An antibody Fv against translation initiation factor IF-1, swap by swap

The target was translation initiation factor IF-1, a small protein that helps bacteria begin protein synthesis; the sequence used may be one domain of it. All structures and outcomes described here were computed by models; none was measured at the bench. Residues are numbered sequentially along each chain, not by an antibody scheme.

Target sequence: MAKEEQIELEGVIVDTLPNTMFRVKLDNGHVITAHISGKMRKFYIRILTGDRVKVEMSPYDLTKGRITFRMK

Starting design, VH then VL: VH: EVQLVESGGGLVQPGGSLRLSCAASGFTDDAPVYHWVRQAPGKGLEWVARIITLANFIRYADSVKGRFTISADTSKNTAYLQMNSLRAEDTAVYYCAKPDGPTKATILAVWGQGTLVTVSS VL: DIQMTQSPSSLSASVGDRVTITCRASQDLYVYGKNQLAWYQQKPGKAPKLLIYWASNLQSGVPSRFSGSGSGTDFTLTISSLQPEDFATYYCQQSAGSVYTFGQGTKVEIK

Backbone model:
Amino acid sequence: MAKEEQIELEGVIVDTLPNTMFRVKLDNGHVITAHISGKMRKFYIRILTGDRVKVEMSPYDLTKGRITFRMK
Amino acid sequence: EVQLVESGGGLVQPGGSLRLSCAASGFTDDAPVYHWVRQAPGKGLEWVARIITLANFIRYADSVKGRFTISADTSKNTAYLQMNSLRAEDTAVYYCAKPDGPTKATILAVWGQGTLVTVSS
Amino acid sequence: DIQMTQSPSSLSASVGDRVTITCRASQDLYVYGKNQLAWYQQKPGKAPKLLIYWASNLQSGVPSRFSGSGSGTDFTLTISSLQPEDFATYYCQQSAGSVYTFGQGTKVEIK
């Protein structure tokens, strides 16, 4: 199976959604829907509107991402 | 009514350089993706490069890596292909292509008319 | 790199014929929940035109006589009833790898 590439970006949480999902506004203004990583869930990292986060995105879908780190 | 228009093709000597442009119009996406595809005379299609402008996320075919540079100016809705150290085997029609949505970034839904690059010694 | 092999390289057919073109990948193309395989049509002197994406999805504006099938490594483009405007060269392309390779093309000619 071919290995999937990941794009790493930063943005700000602009909305919280059910099921530990979030709207993230990336630095260029592009808005995605993102879920938290299993690692962040494991460590009970709480994410609030206004937090700055790192996300991973797939080149196959630029509307969705995975939050991997809370910066602030 | 989306449109792509390539320009910058021409005749160049081996070892020379050219810069191709791809002007996009009618697109509404805020995270554009551009591809370059080439076709040598009488031959099949060869994918050359892709840029995902959201993160400047770039890939090249091995045949051009190190010699070609893809870039974009999102404010001008334009992508570029800087071609250096040109060889005879780079002679081709160069097409710009784009997806028609952010969930289809690798699918070439929209194509320009192409611009001819001739590298002759 | 993932190699893409089309078969046949060329074929002759009459208007109304059912035409089948195959494409085989050297690796599984199932990535991110989709078979990353597209079909394109090209007429002489023209840019390619997208027909099918994700192996079986018909692109908007493409006639329903075109269909795609297959998964993994083996894929098929079918034209159920060949029309005069369908005489062209057809290419498959994978986008599952880090570079996006095309098949060598299949030329469909009038008999």

In the starting pose, VH covered most of the site. Ile52 and Leu54 of CDR-H2 lay against a largely nonpolar surface that included target Ile7, Leu9, Leu26, Met57 and Leu62. Nearby, VH Phe57 touched target Glu5 and Ile7, and VH Arg59 formed a salt bridge with Glu5. VH Asp30 met target Asn28 and His30, while VH Pro102 paired backbone to backbone with target Leu62. VL gathered around target Tyr60, chiefly through Val31, Tyr32 and Gln36, with backbone hydrogen bonds from Ser95 and Ala96.

1. The first candidate carried two VH swaps in CDR-H3, Asp100Leu and Pro102Leu. Asp100 had no steady contact with the target; Pro102 held its backbone pairing with target Leu62 and touched Thr63. Predicted affinity was essentially unchanged, so the parent sequence remained the starting design. Leu102 kept the backbone pairing and added side-chain contact with target Leu62. The pairing does not depend on a particular side chain, which may be why the exchange was tolerated.

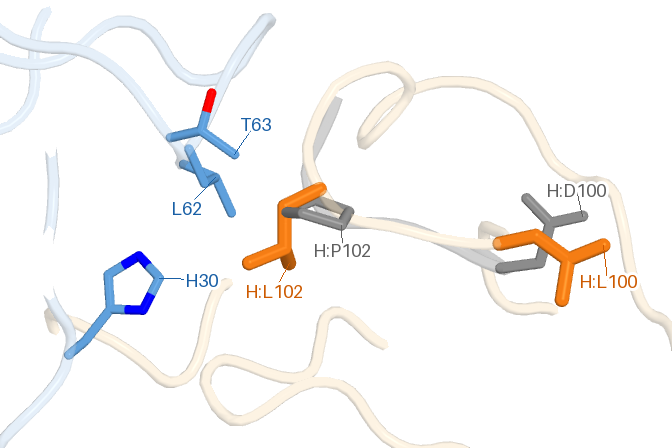
VH Pro102Leu and Asp100Leu near target His30, Leu62 and Thr63, with old side chains in gray, new ones in orange and target residues in blue. Dashes in these pictures mark polar contacts in a single prediction; some don't hold up in repeat predictions, and the text doesn't count them.

2. Next came VH Ala31Gly and Leu54Phe with VL Tyr32Arg. Ala31 had touched target His30, Leu54 had sat among Leu9, Leu26, His30 and Met57, and VL Tyr32 had met Ser58, Tyr60 and Asp61. The candidate was inferior by the score, and the parent sequence stood. VL Arg32 gained a salt bridge with target Glu4, but Gly31 lost its contact, and VH Asp30 and Ile52 also gave up contacts. The bulkier Phe54 may have crowded its neighbours, though the three swaps cannot be separated.

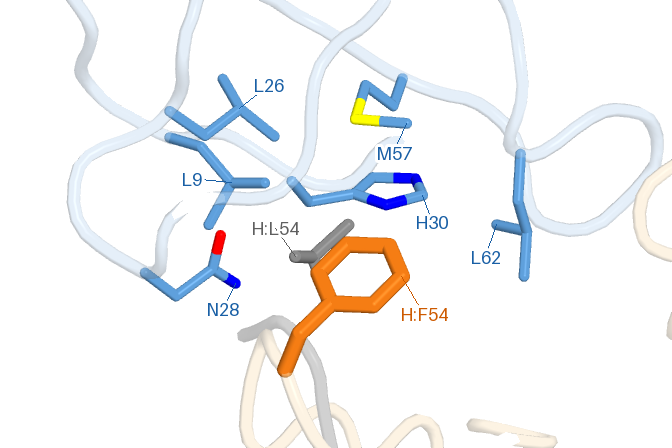
VH Leu54Phe beside target Leu9, Leu26, Asn28, His30, Met57 and Leu62.

3. A single VH swap followed, Ile52Gln. Ile52 had rested against target Ile7, Pro59 and Leu62. This swap was expected to reduce affinity greatly, and it was not kept. Gln52 made a side-chain hydrogen bond to the backbone of target Pro59 but lost Ile7 and Leu62. The likely reason is that a polar side chain replaced a greasy one on a nonpolar patch.

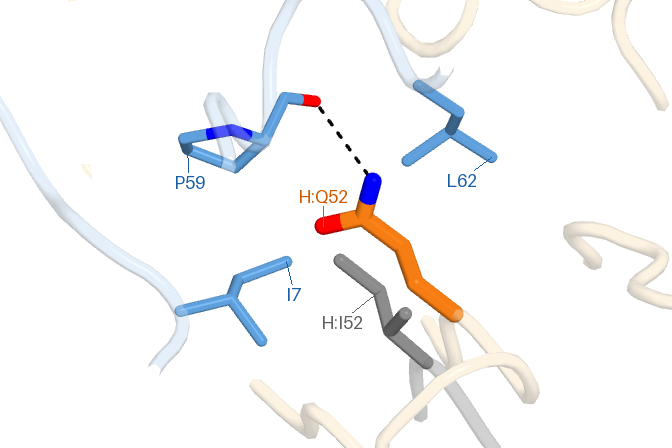
VH Ile52Gln beside target Ile7, Pro59 and Leu62.

4. VH Leu54Arg was then tried alone, replacing the leucine that touched target Leu9, Leu26, His30 and Met57. Predicted affinity decreased sharply, leaving the parent sequence as it was. Arg54 still touched His30 and hydrogen-bonded to the backbone of Leu62, but its contacts with Leu9, Leu26 and Met57 were gone. A charged side chain probably suits that nonpolar surface poorly.

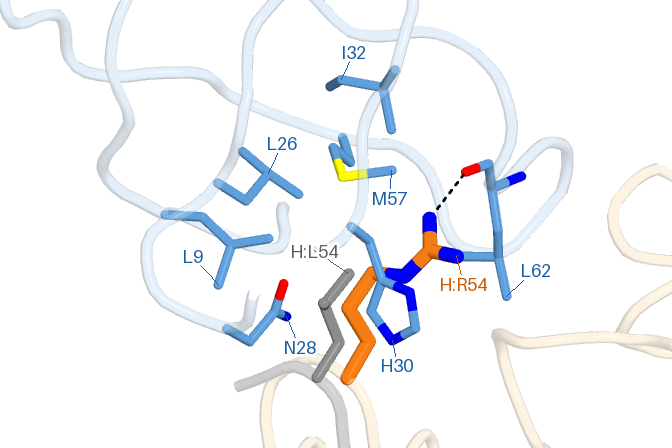
VH Leu54Arg with target Leu9, Leu26, Asn28, His30, Ile32, Met57 and Leu62.

5. This candidate joined VH Asp30Tyr to VL Tyr32Glu. Asp30 had hydrogen-bonded to target Asn28 through its backbone and to His30 through its side chain; VL Tyr32 had touched Ser58, Tyr60 and Asp61. The pair was inferior by the score and was dropped. VH Tyr30 kept to His30, now with a backbone hydrogen bond, while VL Glu32 hydrogen-bonded to Ser58 and still touched Tyr60. These contacts do not show which swap did the harm, or why.

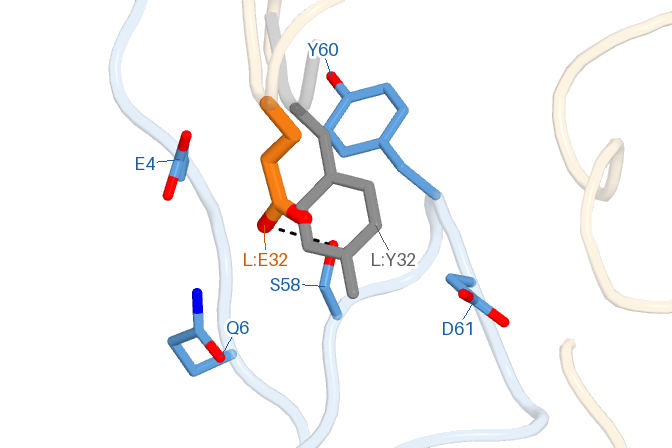
VL Tyr32Glu near target Glu4, Gln6, Ser58, Tyr60 and Asp61.

6. VL Asp28Ile changed a CDR-L1 residue that only grazed target Ala2. Predicted affinity held level, and the swap was not carried forward. Ile28 made no steady contact at all. The position probably lies too far out on the rim for its side chain to matter much.

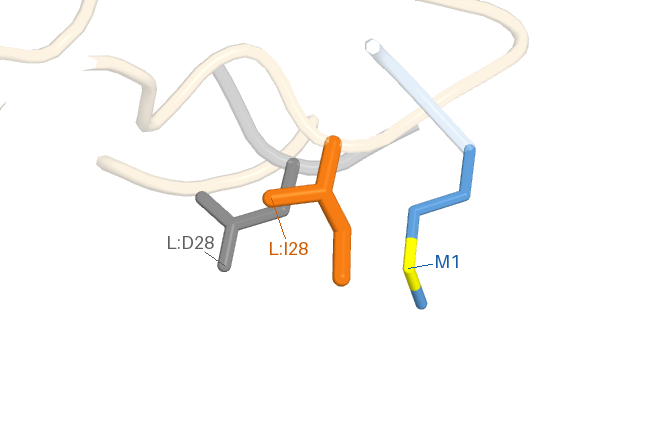
VL Asp28Ile, with target Met1 drawn.

7. Two VH swaps came together here: Phe57Arg and Thr103Ser. Phe57 had touched target Glu5 and Ile7, while Thr103 made only marginal contact with Tyr60, Asp61 and Thr63. The candidate was superior by the score, and both swaps entered the parent sequence. Arg57 formed a salt bridge with Glu5, hydrogen-bonded to the backbone of Gln6 and still touched Ile7; Ser103 stayed marginal. VH Arg50 also gained a salt bridge with Glu5. Opposite charge at position 57 is the likelier source of the gain, but the pair was not separated.

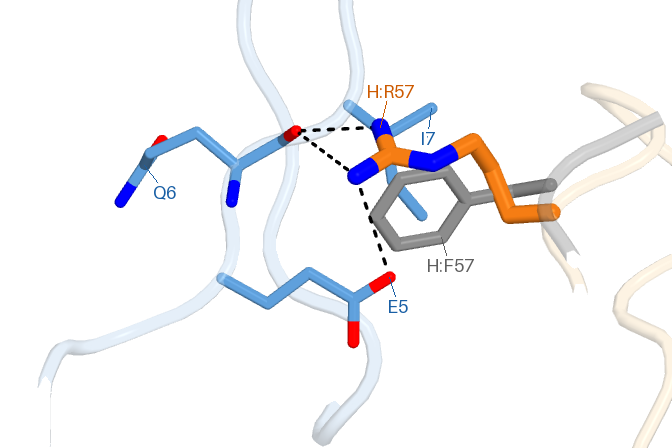
VH Phe57Arg facing target Glu5, Gln6 and Ile7.

8. On this new parent, VH Leu54Tyr was tested alone. Leu54 still touched target Leu9, Leu26, His30 and Met57. The swap was expected to reduce affinity by a wide margin, and Leu54 was retained. Tyr54 kept Leu9, Leu26 and His30, reached Asn28 and hydrogen-bonded to the backbone of Leu62, but it lost Met57. VH Asp30 and Ala31 also lost their contacts with His30, so the larger ring may have displaced its neighbours.

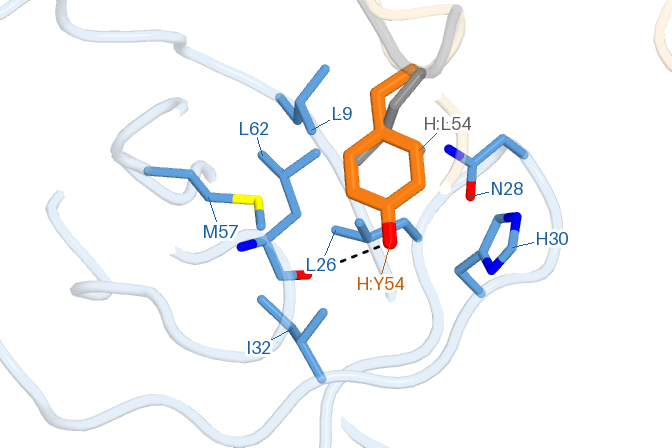
VH Leu54Tyr with target Leu9, Leu26, Asn28, His30, Ile32, Met57 and Leu62.

9. Three VH swaps were combined next: Leu54Phe, Arg57Phe and Ser103Thr. Leu54 covered the same nonpolar surface as before, Arg57 held its salt bridge with target Glu5, and Ser103 was marginal. Predicted affinity decreased, and the parent sequence was unchanged. Phe54 touched more target residues than leucine had, yet VH Asp30 and Ala31 again lost His30. Phe57 kept contact with Glu5 and Ile7 but could not replace the salt bridge, a plausible part of the loss within this mixed set.

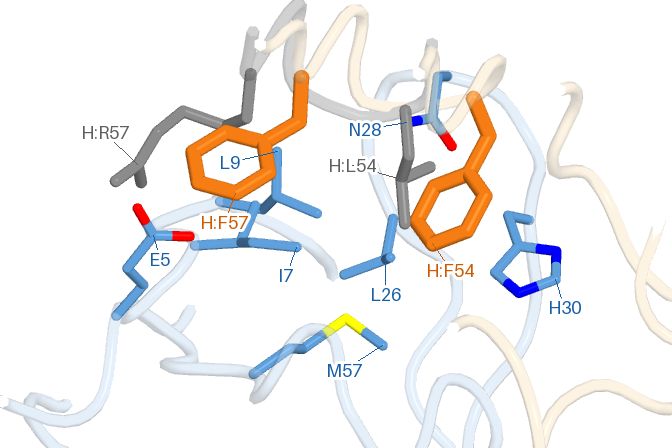
VH Leu54Phe and Arg57Phe near target Glu5, Ile7, Leu9, Leu26, Asn28, His30 and Met57.

10. VH Arg57Met was paired with VH Ala105Met. Arg57 had its salt bridge with target Glu5 and its hydrogen bond to the Gln6 backbone; Ala105 touched Leu62. By the score this candidate was far inferior, and neither swap was kept. Met57 still touched Glu5 and Ile7, while Met105 moved to Pro59 and Tyr60. Loss of the positive charge beside Glu5 is a likely contributor, although Met105 may share the blame.

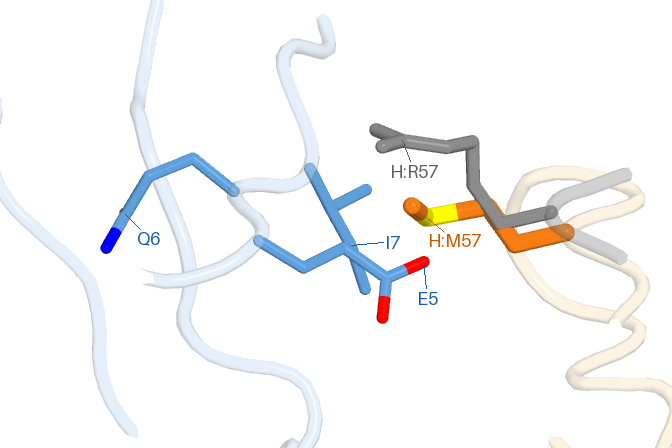
VH Arg57Met beside target Glu5, Gln6 and Ile7.

11. VH Asp30Leu was a lone swap in CDR-H1. In the current parent, Asp30 touched target His30 and hydrogen-bonded to it through its side chain. The swap was expected to enhance affinity, and Leu30 joined the parent sequence. Its backbone hydrogen-bonded to Asn28, and its side chain spread across Asn28, Gly29 and His30. This broader nonpolar contact probably outweighed the lost side-chain hydrogen bond.

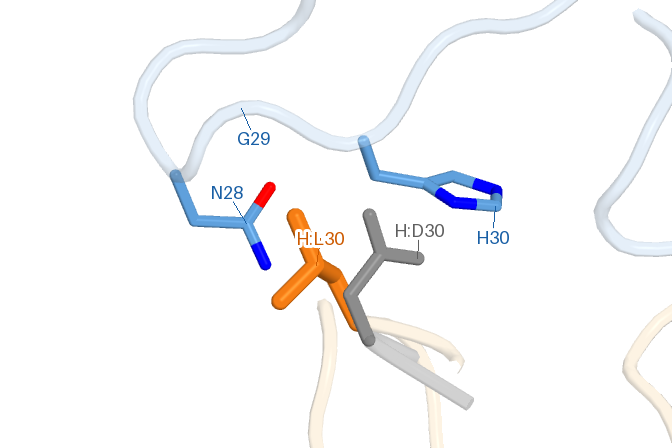
VH Asp30Leu over target Asn28, Gly29 and His30.

12. This candidate combined VH Pro102Ser with VL Tyr32Thr and Ala96Leu. Pro102 touched target His30, Leu62 and Thr63 and paired with the Leu62 backbone; VL Tyr32 met Ser58, Tyr60 and Asp61; VL Ala96 hydrogen-bonded to Tyr60 through its backbone. Predicted affinity fell, so all three swaps were set aside. Ser102 kept the pairing but lost His30 and Thr63, VL Thr32 only brushed Glu4, and VL Leu96 added Ala2. Smaller side chains at two positions left less contact, a possible reason that cannot be pinned to either.

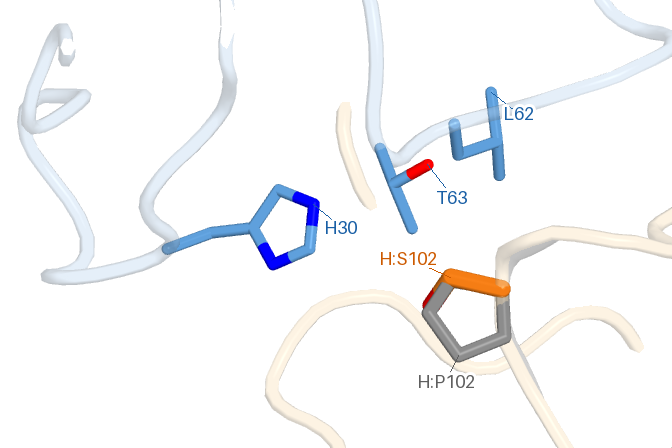
VH Pro102Ser near target His30, Leu62 and Thr63.

13. VH Ala31Ile and Arg57Gln were joined by VL Tyr32Phe. Ala31 touched target His30, Arg57 bridged to Glu5, and VL Tyr32 met Ser58, Tyr60 and Asp61. The set was expected to reduce affinity severely, and the parent sequence was kept. VL Phe32 preserved all three contacts of the tyrosine. Gln57 held only Ile7, while Ile31 added Leu62 as VH Ile52 lost it and Leu54 lost Leu26 and His30. The missing charge at position 57 may have contributed, but the swaps were not isolated.

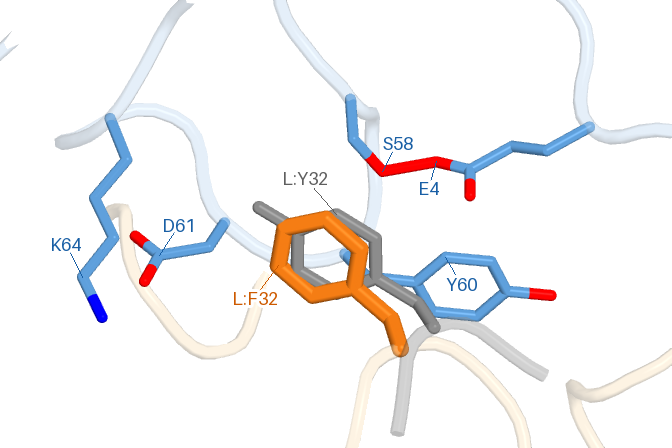
VL Tyr32Phe with target Glu4, Ser58, Tyr60, Asp61 and Lys64.

14. VH Arg59Gln removed a residue that formed a salt bridge with target Glu5. By the score the candidate was on a par with the parent, which stayed in place. Gln59 made only slight contact with Glu4. VH Arg50 and Arg57 both formed salt bridges with Glu4 in this model, so neighbouring positive charges may have covered for the missing one.

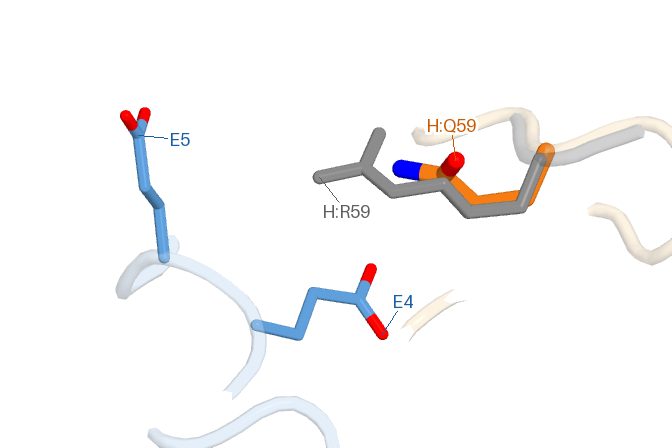
VH Arg59Gln near target Glu4 and Glu5.

15. VL Ser95Asp altered a CDR-L3 residue whose backbone hydrogen-bonded to target Tyr60. No real shift in predicted affinity followed, and Ser95 stayed. Asp95 made the same backbone hydrogen bond, which probably explains why the new side chain counted for little.

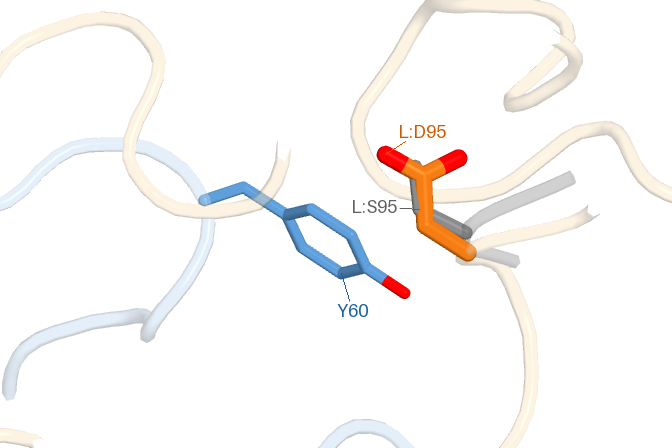
VL Ser95Asp beside target Tyr60.

16. VH Leu54Ile was combined with VL Tyr32Asp and Gly97Thr. Leu54 touched target Leu9, Leu26, His30 and Met57; VL Tyr32 touched Ser58, Tyr60 and Asp61; VL Gly97 only skimmed Tyr60. The candidate was superior by the score, and all three swaps were adopted. Ile54 kept Leu9, Leu26 and His30, gaining Asn28 but losing Met57. VL Asp32 formed salt bridges with Lys3 and Lys64 and hydrogen-bonded to Ser58, while VL Thr97 reached Met1. The new charge pairing is a plausible source of the gain, though no swap was tested alone.

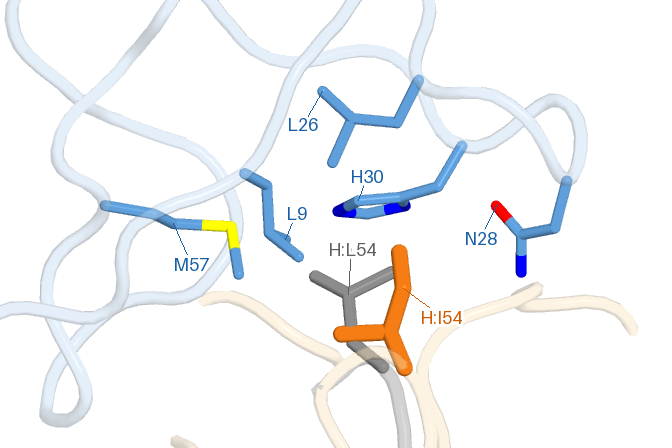
VH Leu54Ile with target Leu9, Leu26, Asn28, His30 and Met57.

This last candidate was the overall best, with predicted affinity far above that of the starting design. It carried VH Asp30Leu, Leu54Ile, Phe57Arg and Thr103Ser, and VL Tyr32Asp and Gly97Thr.

Final design, VH then VL: VH: EVQLVESGGGLVQPGGSLRLSCAASGFTDLAPVYHWVRQAPGKGLEWVARIITIANRIRYADSVKGRFTISADTSKNTAYLQMNSLRAEDTAVYYCAKPDGPSKATILAVWGQGTLVTVSS VL: DIQMTQSPSSLSASVGDRVTITCRASQDLYVDGKNQLAWYQQKPGKAPKLLIYWASNLQSGVPSRFSGSGSGTDFTLTISSLQPEDFATYYCQQSATSVYTFGQGTKVEIK

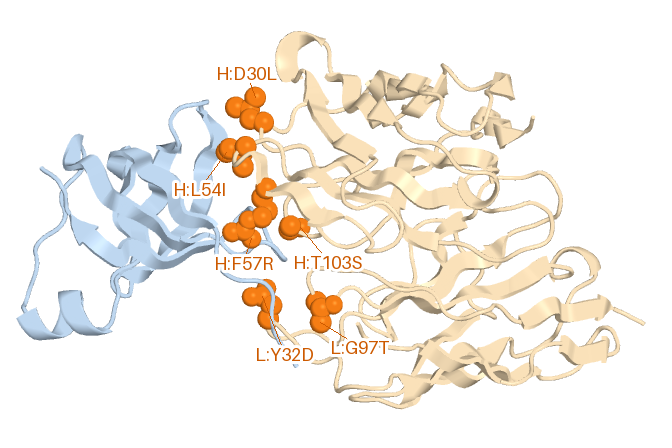
The whole final complex, with the target in pale blue, the binder in pale orange and the side chains that differ from the start as orange spheres.

What this target wants from a binder, as far as the predictions go, is a greasy centre flanked by well-placed charge. At the centre, they favored keeping VH Ile52 against target Ile7, Pro59 and Leu62, and a mid-sized aliphatic residue at VH 54 over Leu9 and Leu26. Arginine and tyrosine at 54 each failed badly alone, and phenylalanine appeared only in weaker combinations. Isoleucine there rests on a combined result. At VH 30, leucine was favored on its own evidence.

Beside target Glu4 and Glu5, the predictions favored arginine at VH 57; phenylalanine, methionine and glutamine all accompanied losses, though always with other swaps. VH Arg59 looked replaceable while Arg50 and Arg57 remained. At VL 32, aspartate near Lys3 and Lys64 came with a gain, but glutamate sat in a losing pair, so negative charge alone is not a dependable rule.

VH 102 tolerated leucine alongside another swap, and VL 28 and 95 accepted single changes, so these positions offer room for other needs. The predictions advise against polar or charged side chains at the greasy centre, bulky rings at VH 54, and giving up the positive charge at VH 57.